Biochemist: This site on the thiol-disulfide isomerase from Tsukamurella mixes acidic side chains, exposed backbone and hydrophobic patches. How does an antibody Fv bury the greasy parts without stranding the polar ones?

The target is MAVITLLTREGCGMCARAHDELTALRAEVPFDYEQVDVDAPGNTELRGEYGDMLPVVLLDGSTHSYWEVDVRRLRADLAT

The starting Fv is VH: QVQLQQPGTDLVKPGASVKLSCKASGYTFTKYLMHWVKQRPGQGLEWIGNIFPKFGFVNQNEKFKNKATLTVDKSSSTAYMHLSSLTSEDSAVYYCAINYNKTTYWGQGTTLTVSS VL: DIVMTQSQKFMSTSVGDRVSVTCKASQNIDYSLAWYQQKPGQSPKALIYSTSNRASGVPDRFTGSGSGTDFTLTISDVQSEDLTEYFCEQKYSPLSTFGGGTKLEIK

Here is the predicted structure of the unmutated complex.
């Protein structure tokens, strides 16, 4: 089963929207889902790499989109 | 056949440190976050944090930020939790867990006893 | 922090009864709620994920319902092995939290 990881930040409106979109998609298409807070202690390299691009969607550990969920493309990729 | 293998017990003295292990098998270790949960005798479940093995990214309950340090060894598919400056409040069962295939798999738990 | 409250720490019931365990979130968590069963001396066992979906091997007598802030685990036709402890967990936030637990006891 595919796994989606959302890189997120507290207080980020676009991140909250991405979470809502992924949760809604999960009701239709099976995938595992986790979130990572880029500002959590120990995430200095994560914050440096992705902190200006949030939200970041990872599909099976690889970057799928920045700033948004590409729902149509993600749905297509999950269908294969 | 997801399996999370944890040692059953560990006995340590106050003020010492301990490194708890969780050896994973039956899935791709690097793709899933490893969660750690504390349960003191007769108490509820308390989430400590998790780690993303591919990158070493963490999420952690602030209560444990100066107590617990989460690491992984990708080559052995093993997650570790280091607990420092142990007190009797740290005596508990510690579980590792993963969210996999729309459910949660749990290790057997390690019973840590901090006693003088 | 999302606080999960199970207001009833203990509930008395009888074999064959219907009982409902409640869990309240301090903020909207949509459907991101799981239920676990834990017997003494054992690891927690997944019962329900995403509010209402039974984990594999979980009997039909366990049903989950709710949304937003108010969630319920209902056990119909309670069996003797069901007289144990139940926890809810929110998975809405990267910082997960559990409810305090509800222990079902024989009346």
């Amino acid at each position: 089963m595919a796994v989606i990881t959302l890189l997120t930040r507290e207080g980020c409106g676009m991140c909250a929207r991405a979470h809502d979109e992924l949760t809604a998609l999960r009701a239709e298409v099976p995938f595992d889902y986790e979130q990572v807070d880029v500002d959590a202690p120990g995430n200095t390299e994560l914050r440096g790499e992705y902190g200006d691009m949030l939200p970041v969607v990872l599909l099976d550990g690889s970057t799928h989109s920045y700033w948004e969920v590409d729902v149509r493309r993600l749905r297509a990729d999950l269908a294969t | 056949q997801v399996q999370l293998q944890q040692p059953g017990t560990d006995l340590v003295k106050p003020g010492a440190s301990v490194k708890l292990s969780c050896k994973a098998s039956g899935y791709t270790f690097t793709k899933y976050l490893m969660h750690w949960v504390k349960q003191r005798p007769g108490q509820g479940l308390e989430w400590i944090g998790n780690i993303f093995p591919k990158f070493g990214f963490v999420n952690q309950n602030e209560k444990f930020k100066n107590k617990a340090t989460l690491t992984v060894d990708k080559s052995s598919s093993t997650a570790y939790m280091h607990l420092s400056s142990l007190t009797s409040e740290d005596s508990a069962v510690y579980y590792c867990a993963i969210n996999y295939n729309k459910t949660t798999y749990w290790g057997q738990g390690t019973t840590l006893t901090v006693s003088s | 922090d999302i606080v999960m409250t199970q207001s009833q720490k203990f509930m008395s019931t009888s074999v064959g009864d219907r009982v409902s365990v409640t869990c309240k979130a301090s903020q909207n968590i949509d459907y991101s709620l799981a239920w676990y069963q834990q017997k003494p001396g054992q690891s927690p066992k997944a019962l329900i994920y995403s509010t209402s979906n039974r984990a594999s091997g979980v009997p039909d007598r366990f049903t989950g319902s709710g949304s937003g802030t108010d969630f319920t685990l209902t056990i119909s036709d309670v069996q003797s092995e069901d007289l144990t402890e139940y926890f809810c967990e929110q998975k809405y936030s990267p910082l997960s939290t559990f409810g305090g637990g509800t222990k079902l006891e024989i009346k």

Structural biologist: All structures and binding outcomes here are computed, and none comes from an assay. Numbering runs sequentially along each chain, following no antibody scheme. Each mutant is compared with the baseline, the best design so far.

Biochemist: What does light-chain p.Asp30Asn + p.Tyr92Trp do?

Structural biologist: It is predicted to bind far worse, with no reliable placement. In CDR-L1, Asp30 sits near the target's like-charged Asp20; in CDR-L3, Tyr92 rests against target His19. Removing repulsion seems harmless, so tryptophan's bulk is a suspect, though the edits aren't separated.

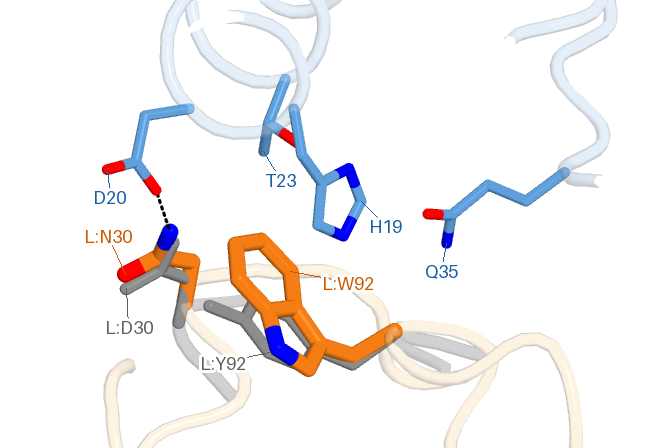
Light-chain p.Asp30Asn + p.Tyr92Trp near target His19 and Asp20, with old side chains gray, new ones orange and target residues blue. Only one of the repeated predictions is pictured each time, with dashes for its possible hydrogen bonds; the text counts only contacts that most of the models share.

Biochemist: And heavy-chain p.Phe52Leu + p.Phe57Gln?

Structural biologist: Computed binding drops sharply, and the pose becomes uncertain. These CDR-H2 rings cover the target's hydrophobic surface, Phe52 at Thr5 and Leu58, Phe57 at Val36 and Leu46. Smaller or polar replacements probably cover it poorly.

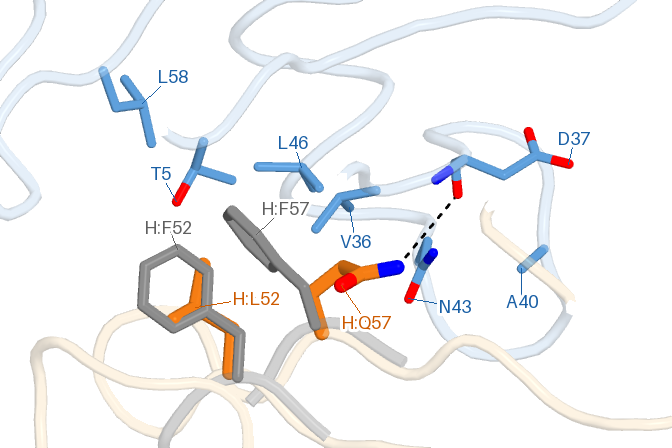
Heavy-chain p.Phe52Leu + p.Phe57Gln near target Thr5, Val36, Leu46 and Leu58.

Biochemist: In CDR-H3, heavy-chain p.Asn99Ser + p.Lys102Arg?

Structural biologist: That scores far below the baseline, without a dependable pose. Asn99 hydrogen-bonds to target Glu34, while Lys102 lies along target Met1 and Pro30. Serine may be too short, or arginine too broad.

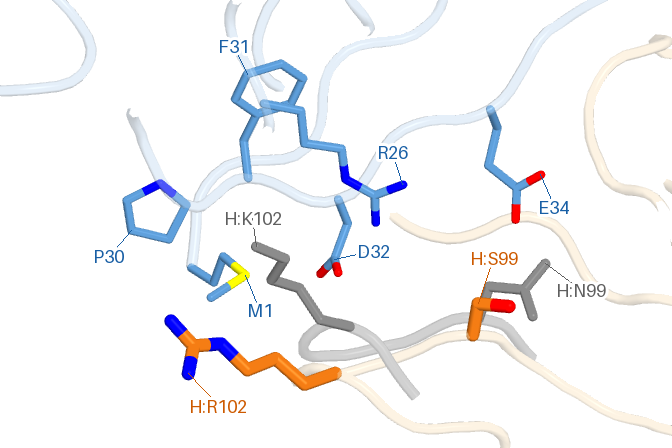
Heavy-chain p.Asn99Ser + p.Lys102Arg, overlaid on the earlier pose, near target Met1, Pro30 and Glu34.

Biochemist: What about heavy-chain p.Leu33Val + light-chain p.Ser93Arg?

Structural biologist: The pair is expected to hurt badly, leaving the docking unresolved. Leu33, in CDR-H1, leans on target Glu34, and Ser93 only grazes target Gln35. Valine might leave a gap, or arginine might crowd the edge.

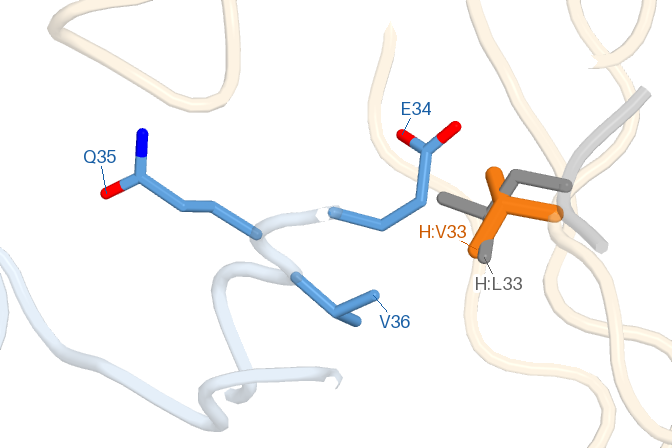
Heavy-chain p.Leu33Val near target Glu34, Gln35 and Val36.

Biochemist: Heavy-chain p.Phe52Ile + light-chain p.Tyr92Trp?

Structural biologist: Predicted binding is far worse, with no trustworthy arrangement. Isoleucine removes the flat ring over target Thr5 and Leu58, while tryptophan enlarges the one beside target His19. Either could be responsible.

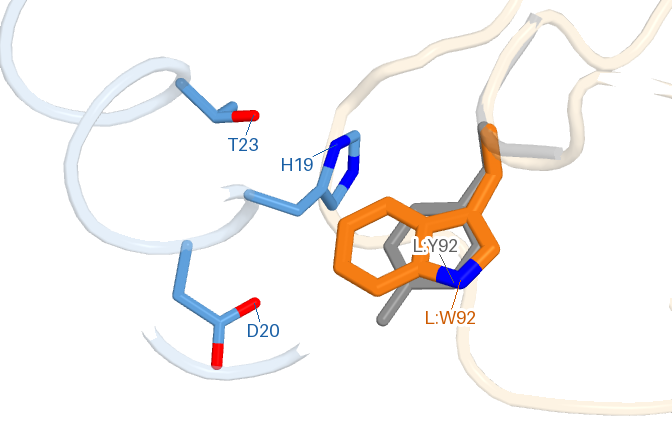
Light-chain p.Tyr92Trp, overlaid on the earlier pose, near target His19, Asp20 and Thr23.

Biochemist: How does heavy-chain p.Leu33Tyr + p.Tyr100His fare?

Structural biologist: It scores far lower and cannot be placed reliably. Tyr100 only brushes target Asp32, whereas Leu33 fits against target Glu34. That snug spot may need leucine's shape, but this is untested alone.

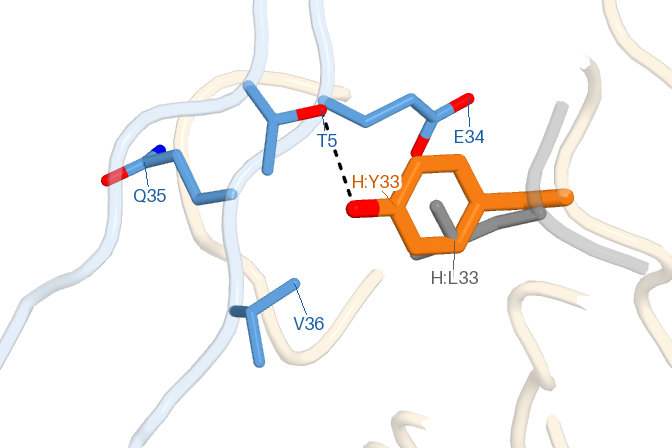
Heavy-chain p.Leu33Tyr near target Thr5, Glu34 and Val36.

Biochemist: And heavy-chain p.Lys54Tyr + p.Phe57Leu?

Structural biologist: Computed binding falls steeply, and the pose is in doubt. Lys54 hydrogen-bonds to the backbone of target Gly61, which a rigid tyrosine might miss. Leucine also offers target Val36 and Leu46 less surface.

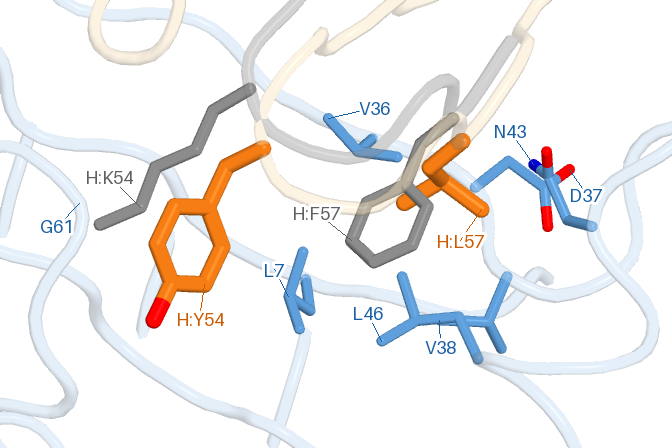
Heavy-chain p.Lys54Tyr + p.Phe57Leu near target Val36, Leu46 and Gly61.

Biochemist: What happens with heavy-chain p.His35Arg + p.Gly56Asp?

Structural biologist: It is predicted to bind much worse, with no settled position. His35 hydrogen-bonds to target Glu34; arginine complements that charge but may not fit. Gly56 skims target Asn43, and aspartate could strain its loop.

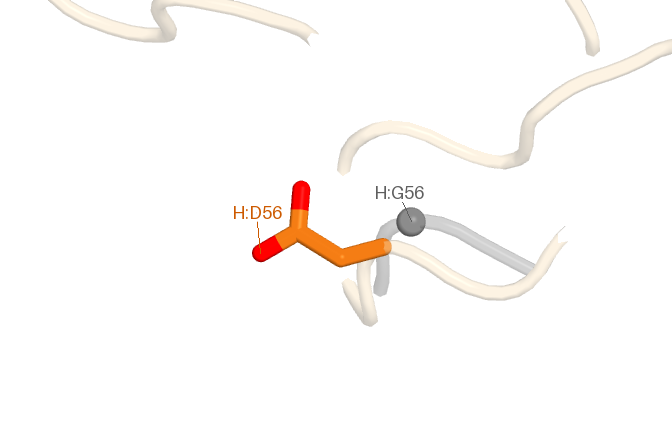
Heavy-chain p.Gly56Asp, with no target residue close enough to draw.

Biochemist: Take heavy-chain p.Tyr32Asp + light-chain p.Tyr92Phe.

Structural biologist: This scores far below the baseline, its placement uncertain. Heavy-chain Tyr32 bonds to the backbone of target Met1 and covers target Val3 and Asp32. Aspartate would put acid beside acid, plausibly a larger cost than the light chain's lost hydroxyl.

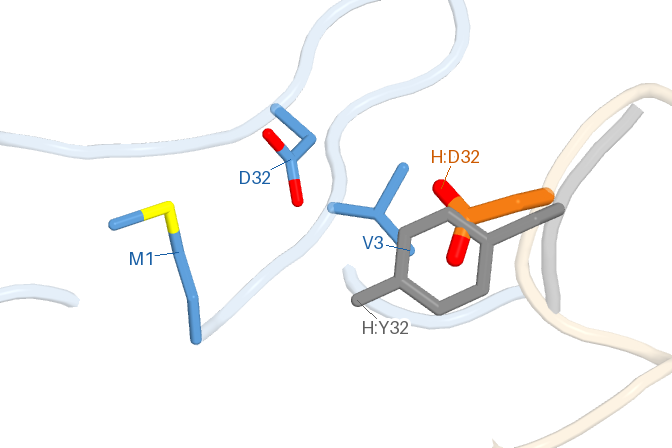
Heavy-chain p.Tyr32Asp, overlaid on the earlier pose, near target Met1, Val3 and Asp32.

Biochemist: Heavy-chain p.Phe57Leu alone?

Structural biologist: It is expected to hurt greatly, and by itself makes the pose unreliable. Hydrophobicity is apparently insufficient: the patch at target Val36 and Leu46 seems to need the broad ring.

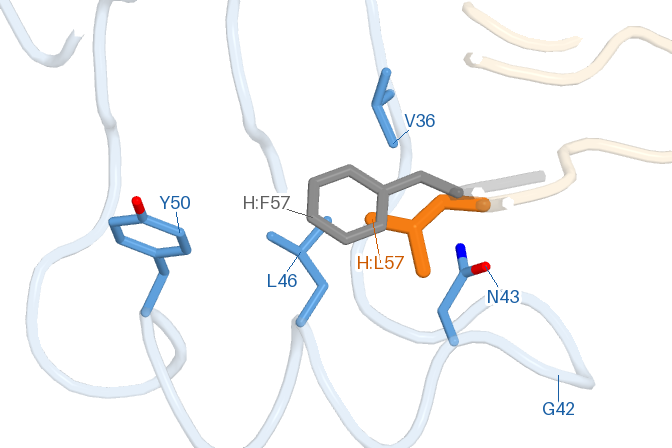
Heavy-chain p.Phe57Leu near target Val36, Leu46 and Tyr50.

Biochemist: Light-chain p.Tyr92Asn alone?

Structural biologist: It is predicted to bind far better and becomes the baseline. Tyrosine merely rested against target His19; asparagine hydrogen-bonds to it, keeping the backbone bond to target Gln35. A compact amide seems to suit this imidazole better than a ring does.

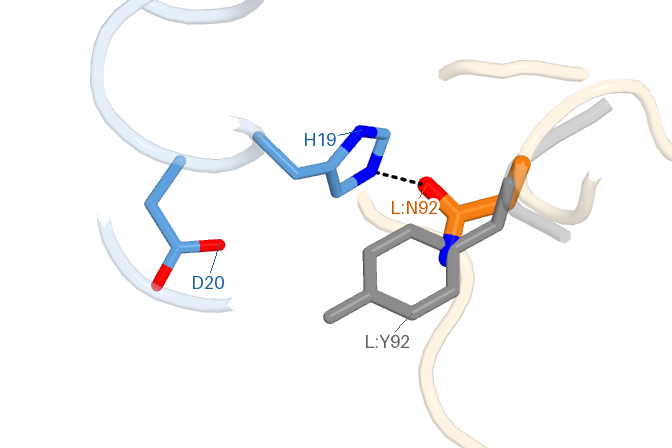
Light-chain p.Tyr92Asn near target His19 and Asp20.

Biochemist: What of heavy-chain p.Lys31Pro + p.Asn59Gln?

Structural biologist: Computed binding goes up, and both edits are carried forward. Proline gives up lysine's salt bridge to target Asp60 but still touches it and target Val3. Glutamine retains the bonds to the backbone of target Gln35 and Asp37. Heavy-chain Leu33 gains target Val36, while heavy-chain Phe57 and Val58 lose target Leu7 and Gly42. These contacts don't clearly explain the gain.

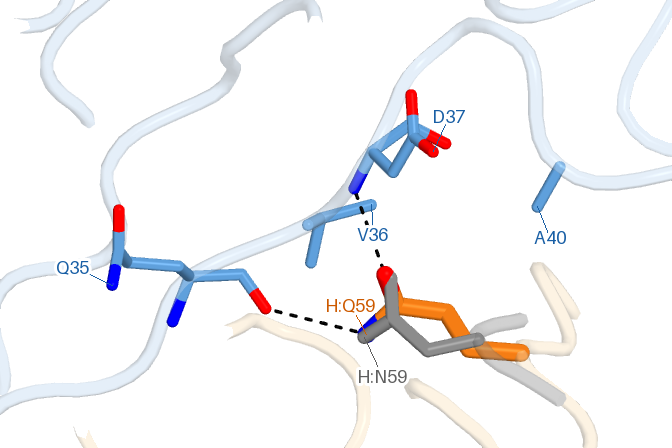
Heavy-chain p.Asn59Gln near target Gln35, Val36 and Asp37.

Biochemist: Then heavy-chain p.Lys54Arg + p.Val58Gln?

Structural biologist: That scores far below the new baseline. Arginine keeps the bond to target Gly61 but loses lysine's close fit there, and position 58 keeps its backbone bond to target Asn43. So small a change hardly explains the drop.

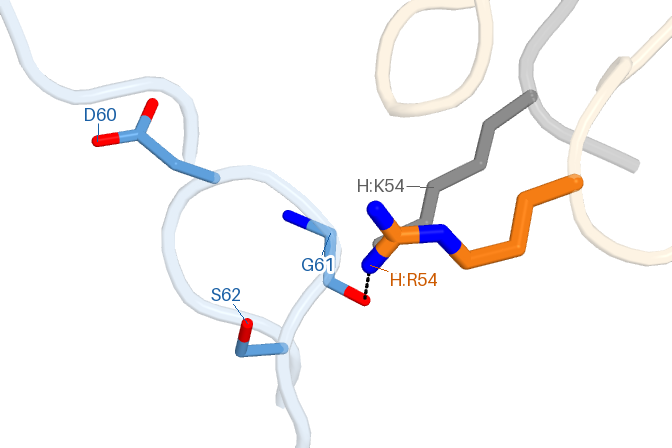
Heavy-chain p.Lys54Arg near target Asp60, Gly61 and Ser62.

Biochemist: And heavy-chain p.Val58Asn + p.Tyr100Asn?

Structural biologist: Predicted binding goes down, and the pose shifts. Asn58 loses the backbone bond to target Asn43, while Asn100 and several other heavy-chain residues gather around target Met1. Heavy-chain Phe52 leaves target Thr5, and heavy-chain Tyr32 and Asn101 lose their hold on target Asp32, apparently a poor trade.

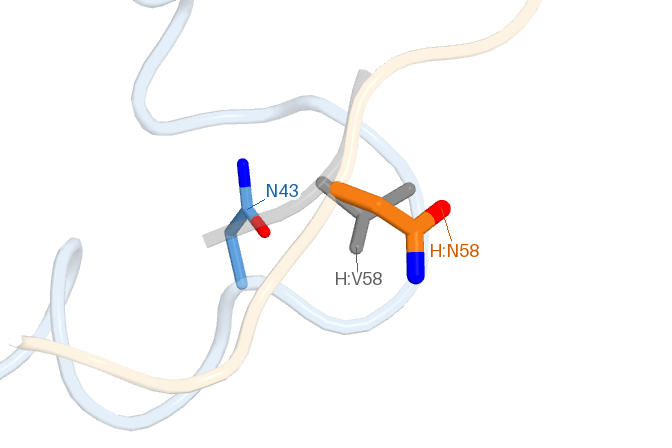
Heavy-chain p.Val58Asn near target Asn43.

Biochemist: Heavy-chain p.Val58Gly by itself?

Structural biologist: It is predicted to bind worse, although the bond to target Asn43 survives and a few contacts appear elsewhere. Perhaps branched valine steadies the backbone in a way that glycine, asparagine and glutamine do not.

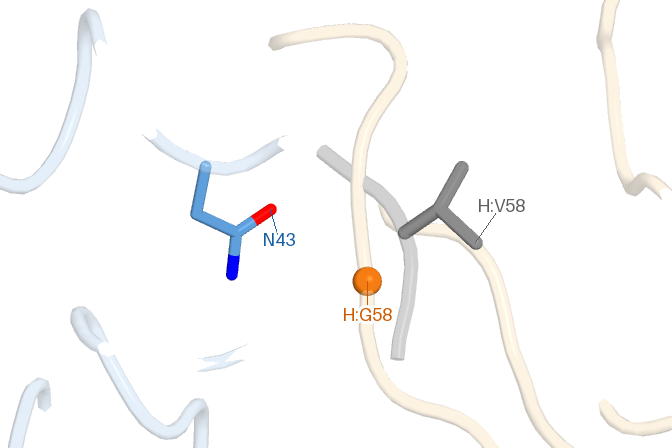
Heavy-chain p.Val58Gly near target Asn43.

Biochemist: How about heavy-chain p.Pro31Val + p.Gln59Asn?

Structural biologist: It scores above the baseline and replaces it. Valine meets target Val3 and Asp60, as proline did, and the restored asparagine keeps both bonds to the target backbone. Heavy-chain Phe57 and Val58 regain target Leu7 and Gly42, while heavy-chain Leu33 loses target Val36. Only Val31 distinguishes this from the p.Tyr92Asn mutant, so a small hydrophobe there appears to beat the salt bridge.

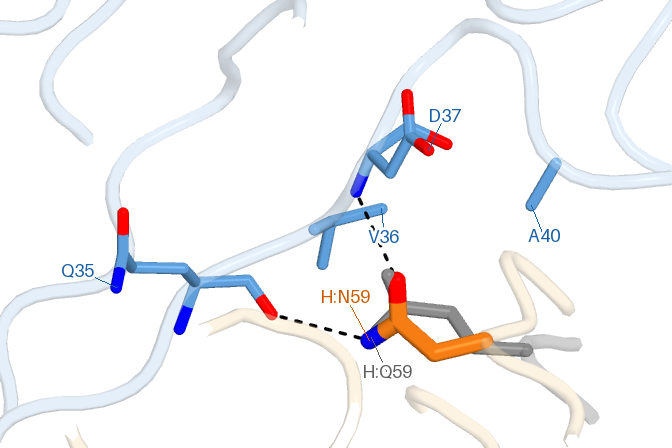
Heavy-chain p.Gln59Asn near target Gln35, Val36 and Asp37.

Biochemist: Heavy-chain p.Val31Trp?

Structural biologist: Computed binding goes down sharply. Tryptophan gains a hydrogen bond to the backbone of target Asp60 but abandons target Val3. The indole is probably too large to sit where valine does.

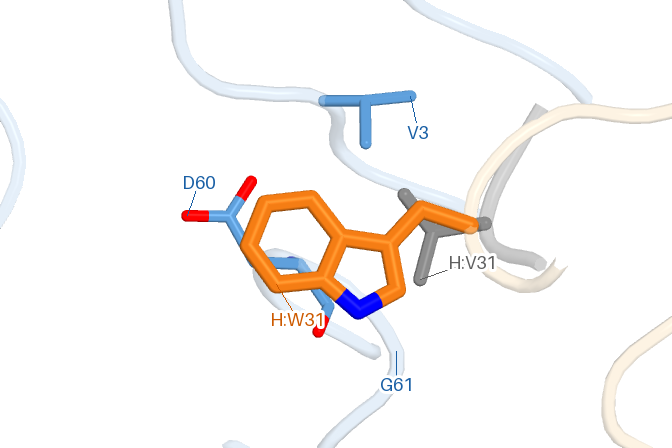
Heavy-chain p.Val31Trp near target Val3, Asp60 and Gly61.

Biochemist: And heavy-chain p.Asn59Asp + p.Tyr100Asn?

Structural biologist: It is expected to hurt severely, with no credible pose. Unlike either amide, aspartate cannot donate hydrogen bonds to the backbone of target Gln35 and Asp37, and it brings like charge near Asp37. Losing the ring beside target Asp32 may also contribute.

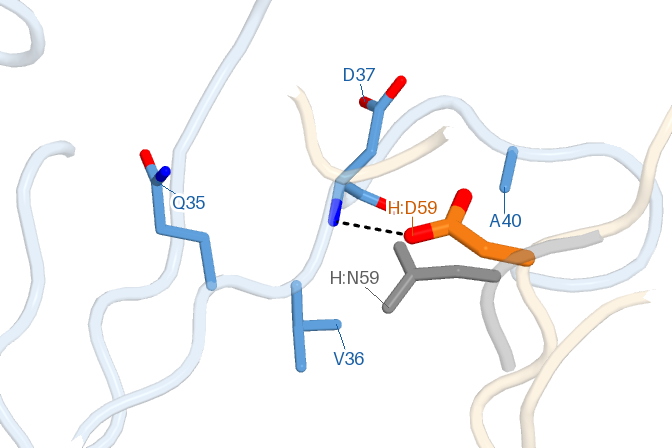
Heavy-chain p.Asn59Asp near target Gln35, Val36 and Asp37.

Biochemist: Which design comes out best?

Structural biologist: The one with heavy-chain p.Lys31Val + light-chain p.Tyr92Asn. It is predicted to bind far better than the start, with a confidently modelled interface.

Its sequence is VH: QVQLQQPGTDLVKPGASVKLSCKASGYTFTVYLMHWVKQRPGQGLEWIGNIFPKFGFVNQNEKFKNKATLTVDKSSSTAYMHLSSLTSEDSAVYYCAINYNKTTYWGQGTTLTVSS VL: DIVMTQSQKFMSTSVGDRVSVTCKASQNIDYSLAWYQQKPGQSPKALIYSTSNRASGVPDRFTGSGSGTDFTLTISDVQSEDLTEYFCEQKNSPLSTFGGGTKLEIK

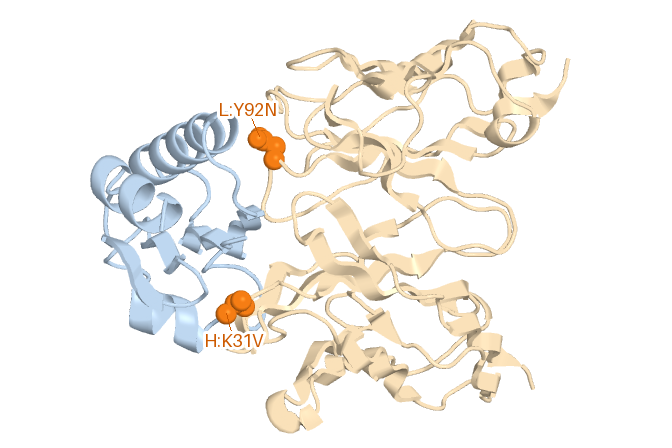
The final complex, with the target pale blue, the binder pale orange and side chains differing from the start as orange spheres.

Biochemist: So what does this target want?

Structural biologist: The predictions favor an aromatic ring at heavy-chain 57, over target Leu7, Val36, Leu46 and Tyr50, and a compact hydrophobe at heavy-chain 31, against target Val3. They favor an amide at light-chain 92 for target His19, and valine at heavy-chain 58, beside target Gly42 and Asn43.

Paired edits give weaker support for keeping heavy-chain Tyr32 and Phe52 as covering rings, Leu33 and His35 at target Glu34, Lys54 at target Gly61, Lys102 at target Met1, and an amide at 59 for the target's exposed backbone.

In the heavy chain, they argue against leucine at 57, tryptophan at 31, glycine at 58 and, less certainly, new acids facing the target's aspartates. An extra hydrogen bond seems worthwhile only when the side chain making it also fits.